The starting design is an antibody Fv that sits against helices and adjoining loops of a DivIVA domain-containing protein from Agrococcus. All structures and outcomes here are computed, and none is measured.

Target sequence: MLTADDVISARFATTRFGPGYDMDAVDDFLDRVARTLRAYAEHDGDGIELLAADIPAQRFSVTTFREGYAQLEVDDFLDRAETALRALEAAALRGPAGA

Starting design: VH: QVQLVQSGAEVKKPGASVKVSCKAFGYTLNSGLMHWVRQAPGQGLEWVGWIFLGGDYTNYAQKFQGRVTMTRDTSISTAYMELSRLRSDDTAVYYCARTDLLDPNREIWGQGTMVTVSS VL: DIQMTQSPSSVSASVGDRVTIACRASESIDDFLNWYQQRPGKAPQLLIYAASNLVSGVPSRFSGSGSGTDFTLTINSLQPEDFATYYCQQWDGFTLTFGGGTKLEIK

Modelled complex:
Amino acid sequence: MLTADDVISARFATTRFGPGYDMDAVDDFLDRVARTLRAYAEHDGDGIELLAADIPAQRFSVTTFREGYAQLEVDDFLDRAETALRALEAAALRGPAGA
Amino acid sequence: QVQLVQSGAEVKKPGASVKVSCKAFGYTLNSGLMHWVRQAPGQGLEWVGWIFLGGDYTNYAQKFQGRVTMTRDTSISTAYMELSRLRSDDTAVYYCARTDLLDPNREIWGQGTMVTVSS
Amino acid sequence: DIQMTQSPSSVSASVGDRVTIACRASESIDDFLNWYQQRPGKAPQLLIYAASNLVSGVPSRFSGSGSGTDFTLTINSLQPEDFATYYCQQWDGFTLTFGGGTKLEIK
């Protein structure tokens, strides 16, 4: 399952000749994902900034005049993040029964 | 000390709307769920819906879809429930309840707001 | 949606008695079942989460059991403060459904 450290360590190819996602926007969103994953790991409900449903709702601007992140690589990574958050949300409903 | 304080009782005519507030003290409304639950006089509990306090994502019970709107204003630590096109069977006490996504021991309920809908 | 059926709808009992309240789900809900207590004129309070786990500060005379579709709340050695209405509540991570309630009255 994807971890906060996996998100922090993530690298994406960049685009030079075609559209990509705005890198600052992706980085800012992934920071929220990482903090949320860490909040689950530390059992800190107050640190949960996102629901799994927020991931498919997120939109990134596309670069036109500078480098961006390869869209397919970001999309694939975010699918993994959504899966991880859904699993953590489902596990949280069971309570602290021996986690 | 964490506390939820709701707005005062309301008397409304059929067809009107009501907006109930739920203000948090001793805690910032920046994560967790705020549920709204109602109870008609002498009856059981009925879930209305929830809002995710880390954002604006909502989920309403099917019965209330199209008539209820839940919002929050983090600058004043307040959540709201607005119910429109009121009818007499909407008469109930409306509770807000905050749940922590990870720790059920941190669940907190407001005192309830009586909404009476009468002709 | 999942329907929650509680029985009995009311029960009369004396201080010191043991009482068992049942809750049945219309389909399997694993252990995603909570129990609430509501004293007259007060907001509900969570007693038990995930079928069997007591909330901090809840007396040990309360216990919950069950999984799947059939759940029970048991109160051993009733105390005067236990006379209230009890609700089971299913939470599937997205929607909530309450049972109809069981009113526990002093005999």

Numbering is sequential along each chain, with HC and LC marking the binder's heavy and light chains. HC Y27, S31, D100 and R106 surround target D46, while HC L101 and L102 in CDR-H3 meet target I48 and its neighbors. HC W50, F52 and Y57 in CDR-H2 follow the target from E49 to A53, and the LC covers target L93 to P96. This design is the first template, the running best against which swaps are compared.

## Round 1

The HC swaps are Y to F at position 27, which hydrogen-bonds to target D46, and L to I at position 102, which rests against target Y40, H43, D44, G45 and I48. Computed binding is essentially unchanged, and the template stays.

HC F27 loses its contact, and I102 trades target I48 for A92. HC S31 hydrogen-bonds to target D46 instead of the nearby backbone, possibly compensating.

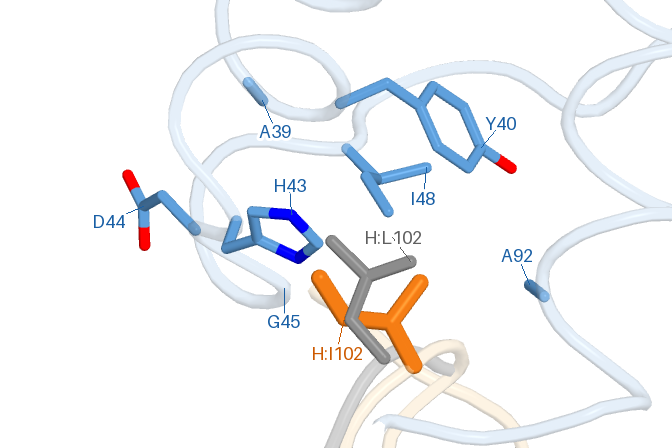
HC L (gray) to I (orange) at position 102, with target Y40, H43, I48 and A92 in blue. These views use one predicted model apiece and draw its polar contacts as dashes; the discussion ignores those that don't recur across predictions.

## Round 2

HC Y to R at position 27, a partner of target D46, accompanies LC W to L at position 91, which lies against target L93. The variant ranks higher and becomes the template.

HC R27 forms a salt bridge with D46, while LC L91 only grazes L93. Charge pairing is the likelier cause, though neither swap is tested alone.

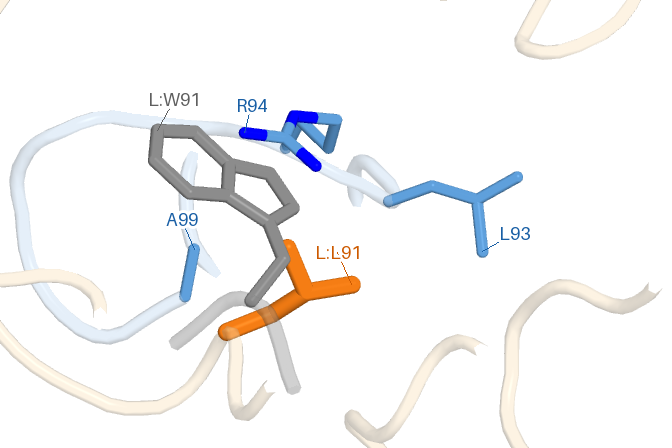
LC W to L at position 91, near target L93 and R94.

## Round 3

The HC takes F to H at position 52, which covers target I48 to L51, and L to D at position 102, beside target Y40 and D44. Computed binding goes down sharply.

The variant cannot be placed reliably. Both swaps remove hydrophobic surface, and target D44 may repel the aspartate.

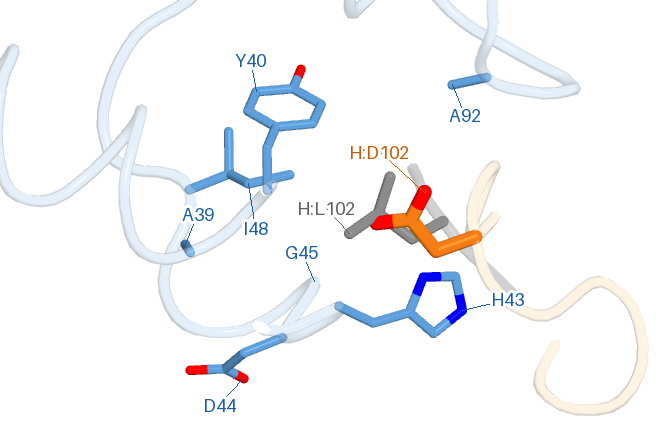
HC L to D at position 102, overlaid on the template beside target Y40, D44 and I48.

## Round 4

HC S to H at position 31 replaces a residue hydrogen-bonded to the backbone of target G45 and I48. LC F to I at position 94 alters one without lasting contact. The pair is predicted to be very damaging.

HC H31 bonds to target D46 instead, and the binder shifts, suggesting that the ring does not fit the serine's space.

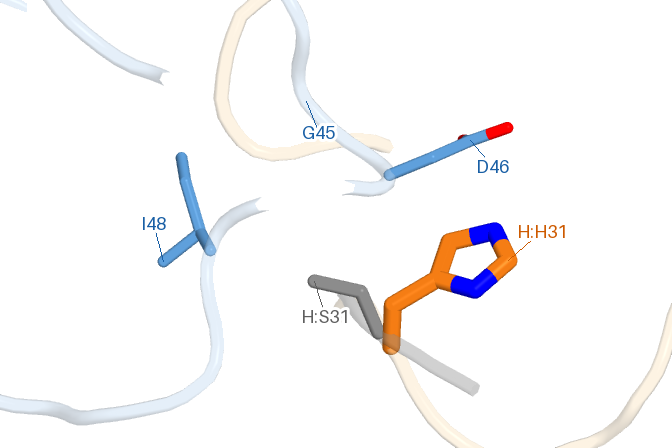
HC S to H at position 31, with target G45, D46 and I48.

## Round 5

HC L to Y at position 101, against target I48, joins LC L to M at position 91, which skims target L93. The variant ranks far lower.

No dependable binding geometry emerges. Tyrosine may be a poor fit for the leucine's site, but the methionine could also contribute.

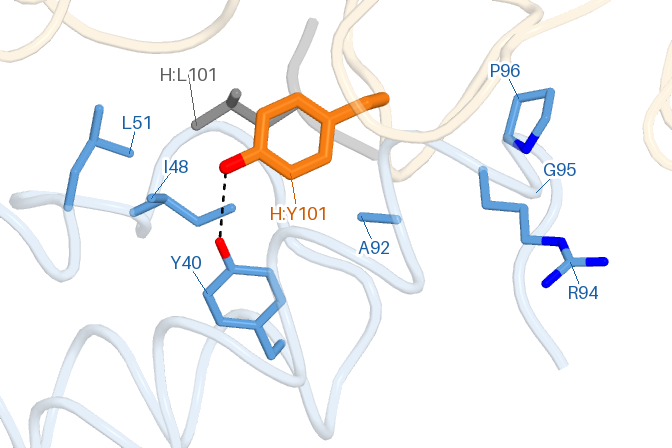
HC L to Y at position 101, among target Y40, I48, L51 and A92.

## Round 6

The HC swaps are F to Y at position 52, over target I48 to L51, and L to I at position 101, also touching I48. They are computed to be strongly unfavorable.

The binder's placement becomes uncertain. Since both swaps are conservative, at least one site probably demands a precise shape.

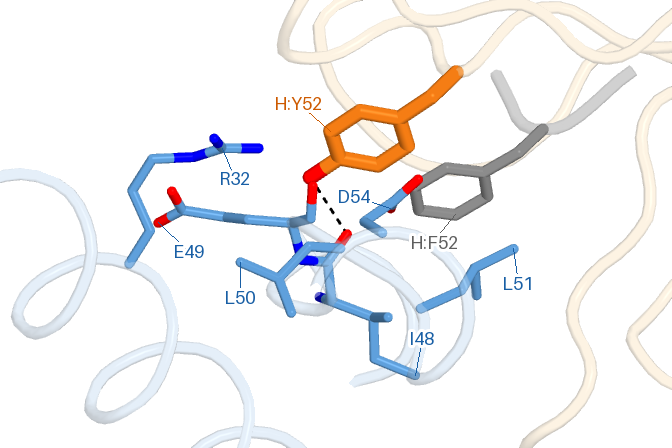
HC F to Y at position 52, beside target I48 to L51.

## Round 7

HC Y to R at position 57, resting on target A53, comes with LC L to Y at position 91, at the edge of target L93. The modelled interface improves, and both swaps enter the template.

HC R57 adds a salt bridge to target D54 and a hydrogen bond to the A53 backbone. LC Y91 lies against L93 and bonds to its backbone. Either side chain's polar reach could explain the gain.

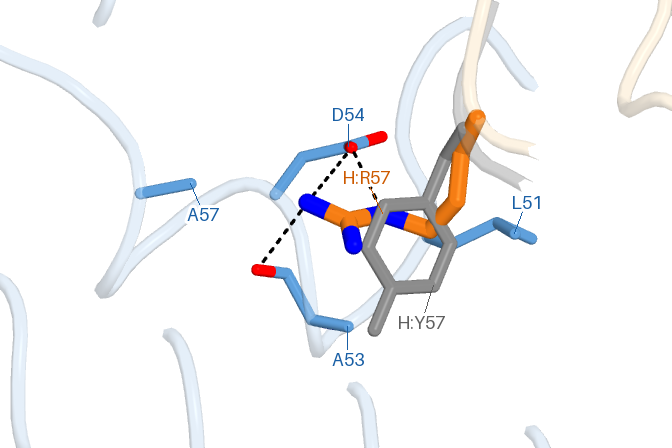
HC Y to R at position 57, with target A53 and D54.

## Round 8

HC N to W at position 30 and LC N to P at position 53 replace residues that brush target D46 and I48, and target R94, respectively. The pair is predicted to be tolerated, without benefit, and is not kept.

Neither new residue holds a contact, suggesting peripheral sites. Elsewhere, HC R98 pairs with target D46 and LC Y49 meets R94.

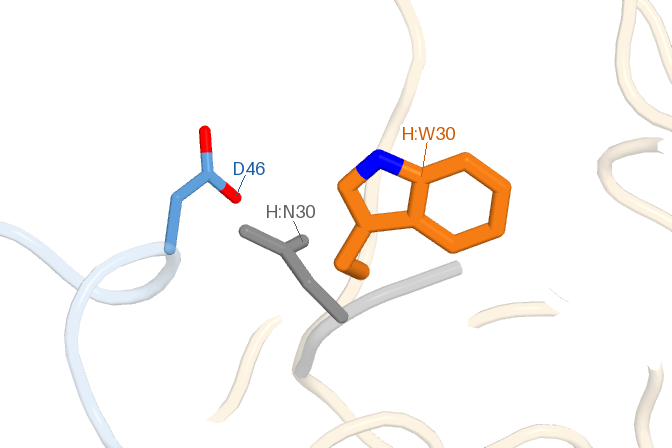
HC N to W at position 30, near target D46.

## Round 9

HC S to F at position 31, the backbone partner of target G45 and I48, accompanies LC F to V at position 94, now touching target E89 and L93. The modelled interface deteriorates severely.

HC F31 leans on target D46 without the backbone bonds, and the smaller LC V94 falls out of contact. Both losses may matter.

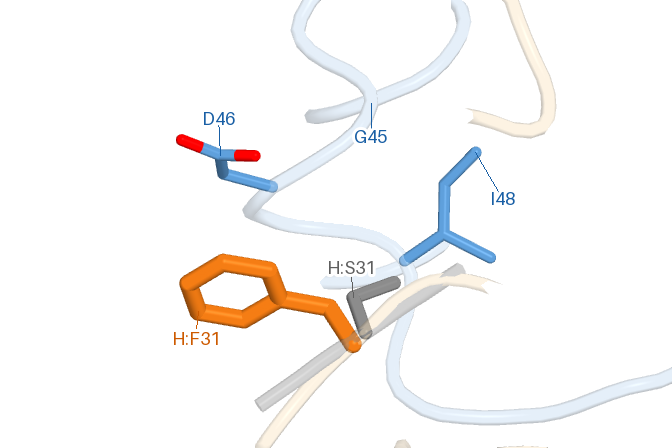
HC S to F at position 31, with target G45, D46 and I48.

## Round 10

HC S to F at position 31 recurs with HC R to Y at position 27, which is salt-bridged to target D46. Computed binding goes down steeply.

HC positions 31 and 57 lose their bonds to the target backbone, and D46 loses its bridges to HC positions 27 and 106. New LC contacts with target A90 and R94 apparently cannot compensate.

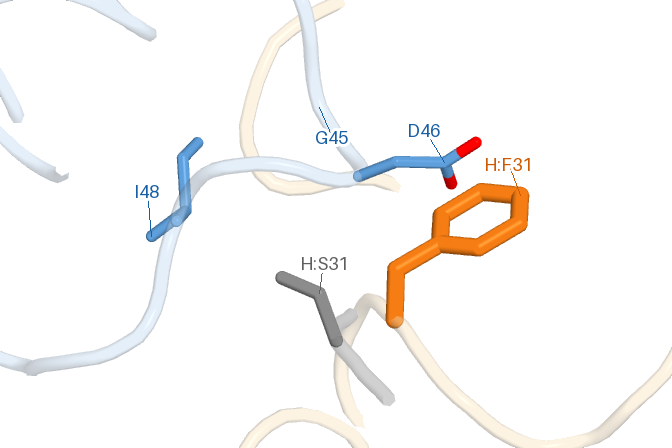
HC S to F at position 31, beside target G45, D46 and I48.

## Round 11

HC S to R at position 31, bonded to the target backbone, joins LC Y to S at position 49, a framework residue against target G95 and P96. The variant ranks lower.

HC R31 bonds to the D46 backbone and pairs with target E49, while LC S49 scarcely reaches G95. The new salt bridge seems insufficient to replace the original bonds and aromatic packing.

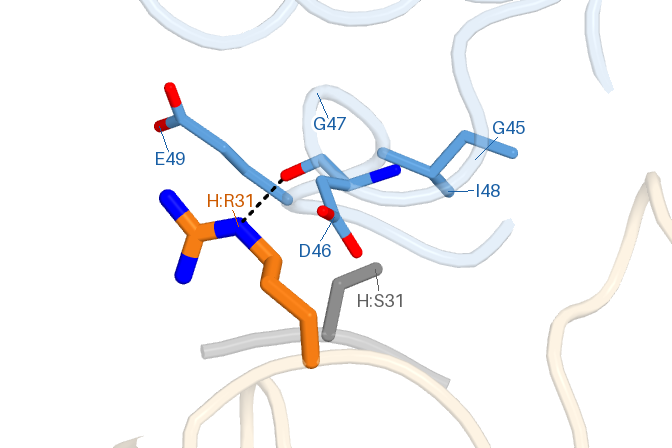
HC S to R at position 31, with target D46 and E49.

## Round 12

The HC takes G to D at position 54, in faint contact with target R32 and E49, and L to I at position 101, against target I48. The pair is computed to be highly unfavorable.

No reliable complex results. HC I101 also appears in round 6, casting suspicion on its branching near the backbone, though it is never tested alone.

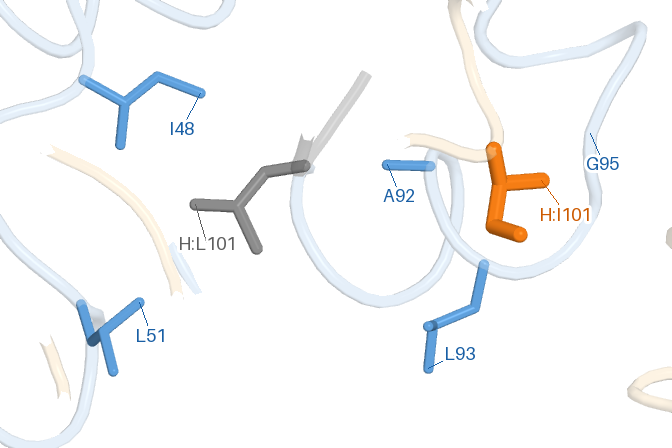
HC L to I at position 101, overlaid on the template near target I48 and L51.

## Round 13

The LC swaps are F to Q at position 32, against target L93 and R94, and Y to W at position 91, bonded to the L93 backbone. Computed binding goes up, making this the template.

Both new residues only graze L93. LC D30 and D31 lose salt bridges to target R94, and LC F94 leaves target E89. These contacts do not explain the gain.

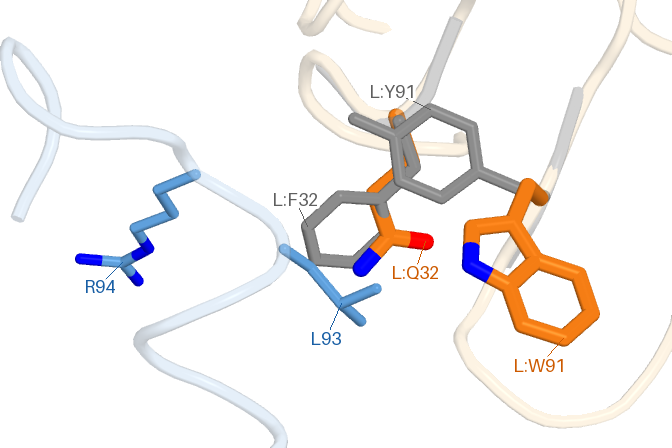
LC F to Q at position 32 and Y to W at position 91, with target L93 and R94.

## Round 14

HC R to Y at position 27 replaces a salt-bridge partner of target D46, and HC D to N at position 100 neutralizes a like charge beside it. The variant ranks much lower.

HC N100 hydrogen-bonds to D46 and HC R98 pairs with it, but Y27 hardly reaches it and HC S31 loses its backbone bonds. The losses appear to outweigh any relief of repulsion.

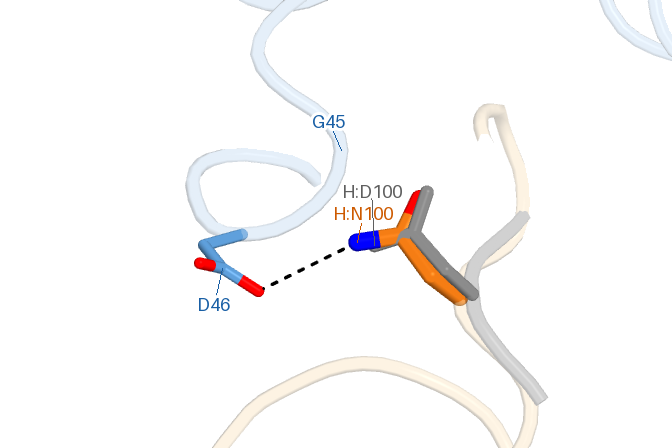
HC D to N at position 100, beside target G45 and D46.

## Round 15

The HC swaps are W to Y at position 50, against target L51, and L to F at position 102, in the target patch around Y40 and I48. They are predicted to be severely damaging.

HC Y50 loses L51, while F102 additionally reaches target A92 and the LC gains contact with L93 and R94. HC S31 exchanges its backbone bonds for bonding to D46. Lost packing or displacement by the bulkier F102 could be responsible.

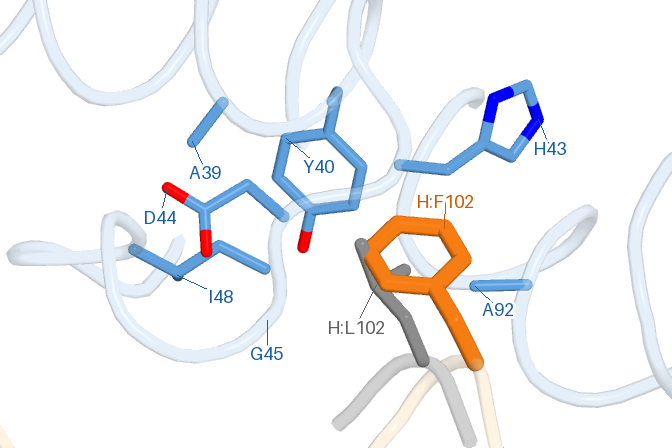
HC L to F at position 102, among target Y40, H43, I48 and A92.

## Round 16

HC R to N at position 27, paired with target D46, accompanies LC D to F at position 92, which brushes target L93. The modelled interface deteriorates greatly.

Neither new residue keeps a contact, although the LC regains some with target E89, L93 and R94. Short, neutral asparagine probably cannot replace the arginine.

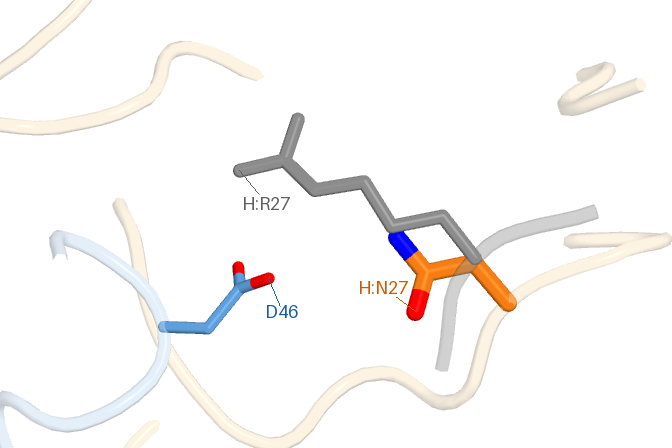
HC R to N at position 27, near target D46.

## Round 17

The HC takes R to H at position 27, bridged to target D46, and S to Y at position 31, bonded to the G45 and I48 backbone. The variant ranks far lower.

HC H27 loses contact and Y31 merely rests on D46, so the missing polar interactions are the likely cause.

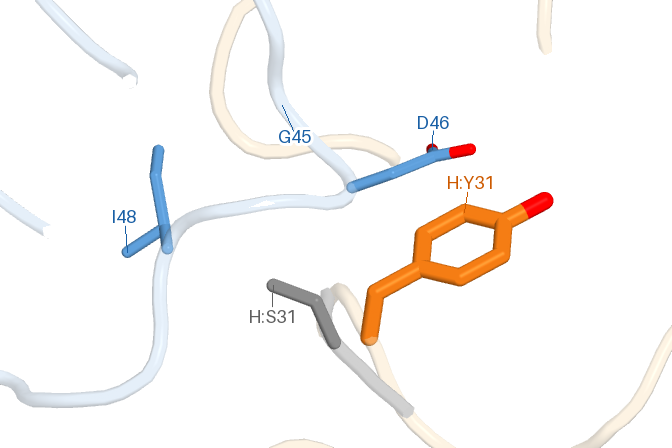
HC S to Y at position 31, with target G45, D46 and I48.

## What the predictions favor

The best design is the round 13 template, which ranks far above the start. It carries HC R27, HC R57 and LC Q32, with LC position 91 back at W.

Final design: VH: QVQLVQSGAEVKKPGASVKVSCKAFGRTLNSGLMHWVRQAPGQGLEWVGWIFLGGDRTNYAQKFQGRVTMTRDTSISTAYMELSRLRSDDTAVYYCARTDLLDPNREIWGQGTMVTVSS VL: DIQMTQSPSSVSASVGDRVTIACRASESIDDQLNWYQQRPGKAPQLLIYAASNLVSGVPSRFSGSGSGTDFTLTINSLQPEDFATYYCQQWDGFTLTFGGGTKLEIK

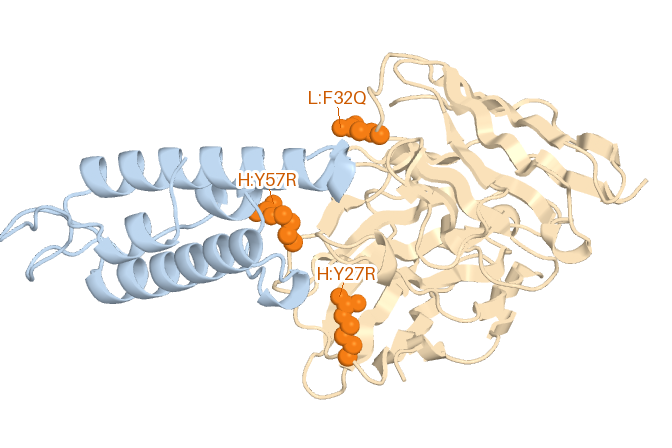
The final complex, with the target pale blue, the binder pale orange and side chains differing from the start as orange spheres.

The predictions favor an interface carried by the HC. Arginines at positions 27 and 106 pair with target D46, and another at 57 with target D54, while a small serine at 31 bonds to the target backbone. Aromatic HC W50 and F52 and leucines at HC 101 and 102 cover the surface around target Y40, I48 and L51, with isoleucine apparently tolerated at 102. In the LC, Y49 rests on target P96, and Q32 with W91 is favored despite sparse contact.

Variants rank lower when they enlarge HC 31, give up HC R27, replace HC W50, F52 or L101, or put aspartate or phenylalanine at HC 102. These are the changes to avoid, although paired swaps leave each residue's share an inference.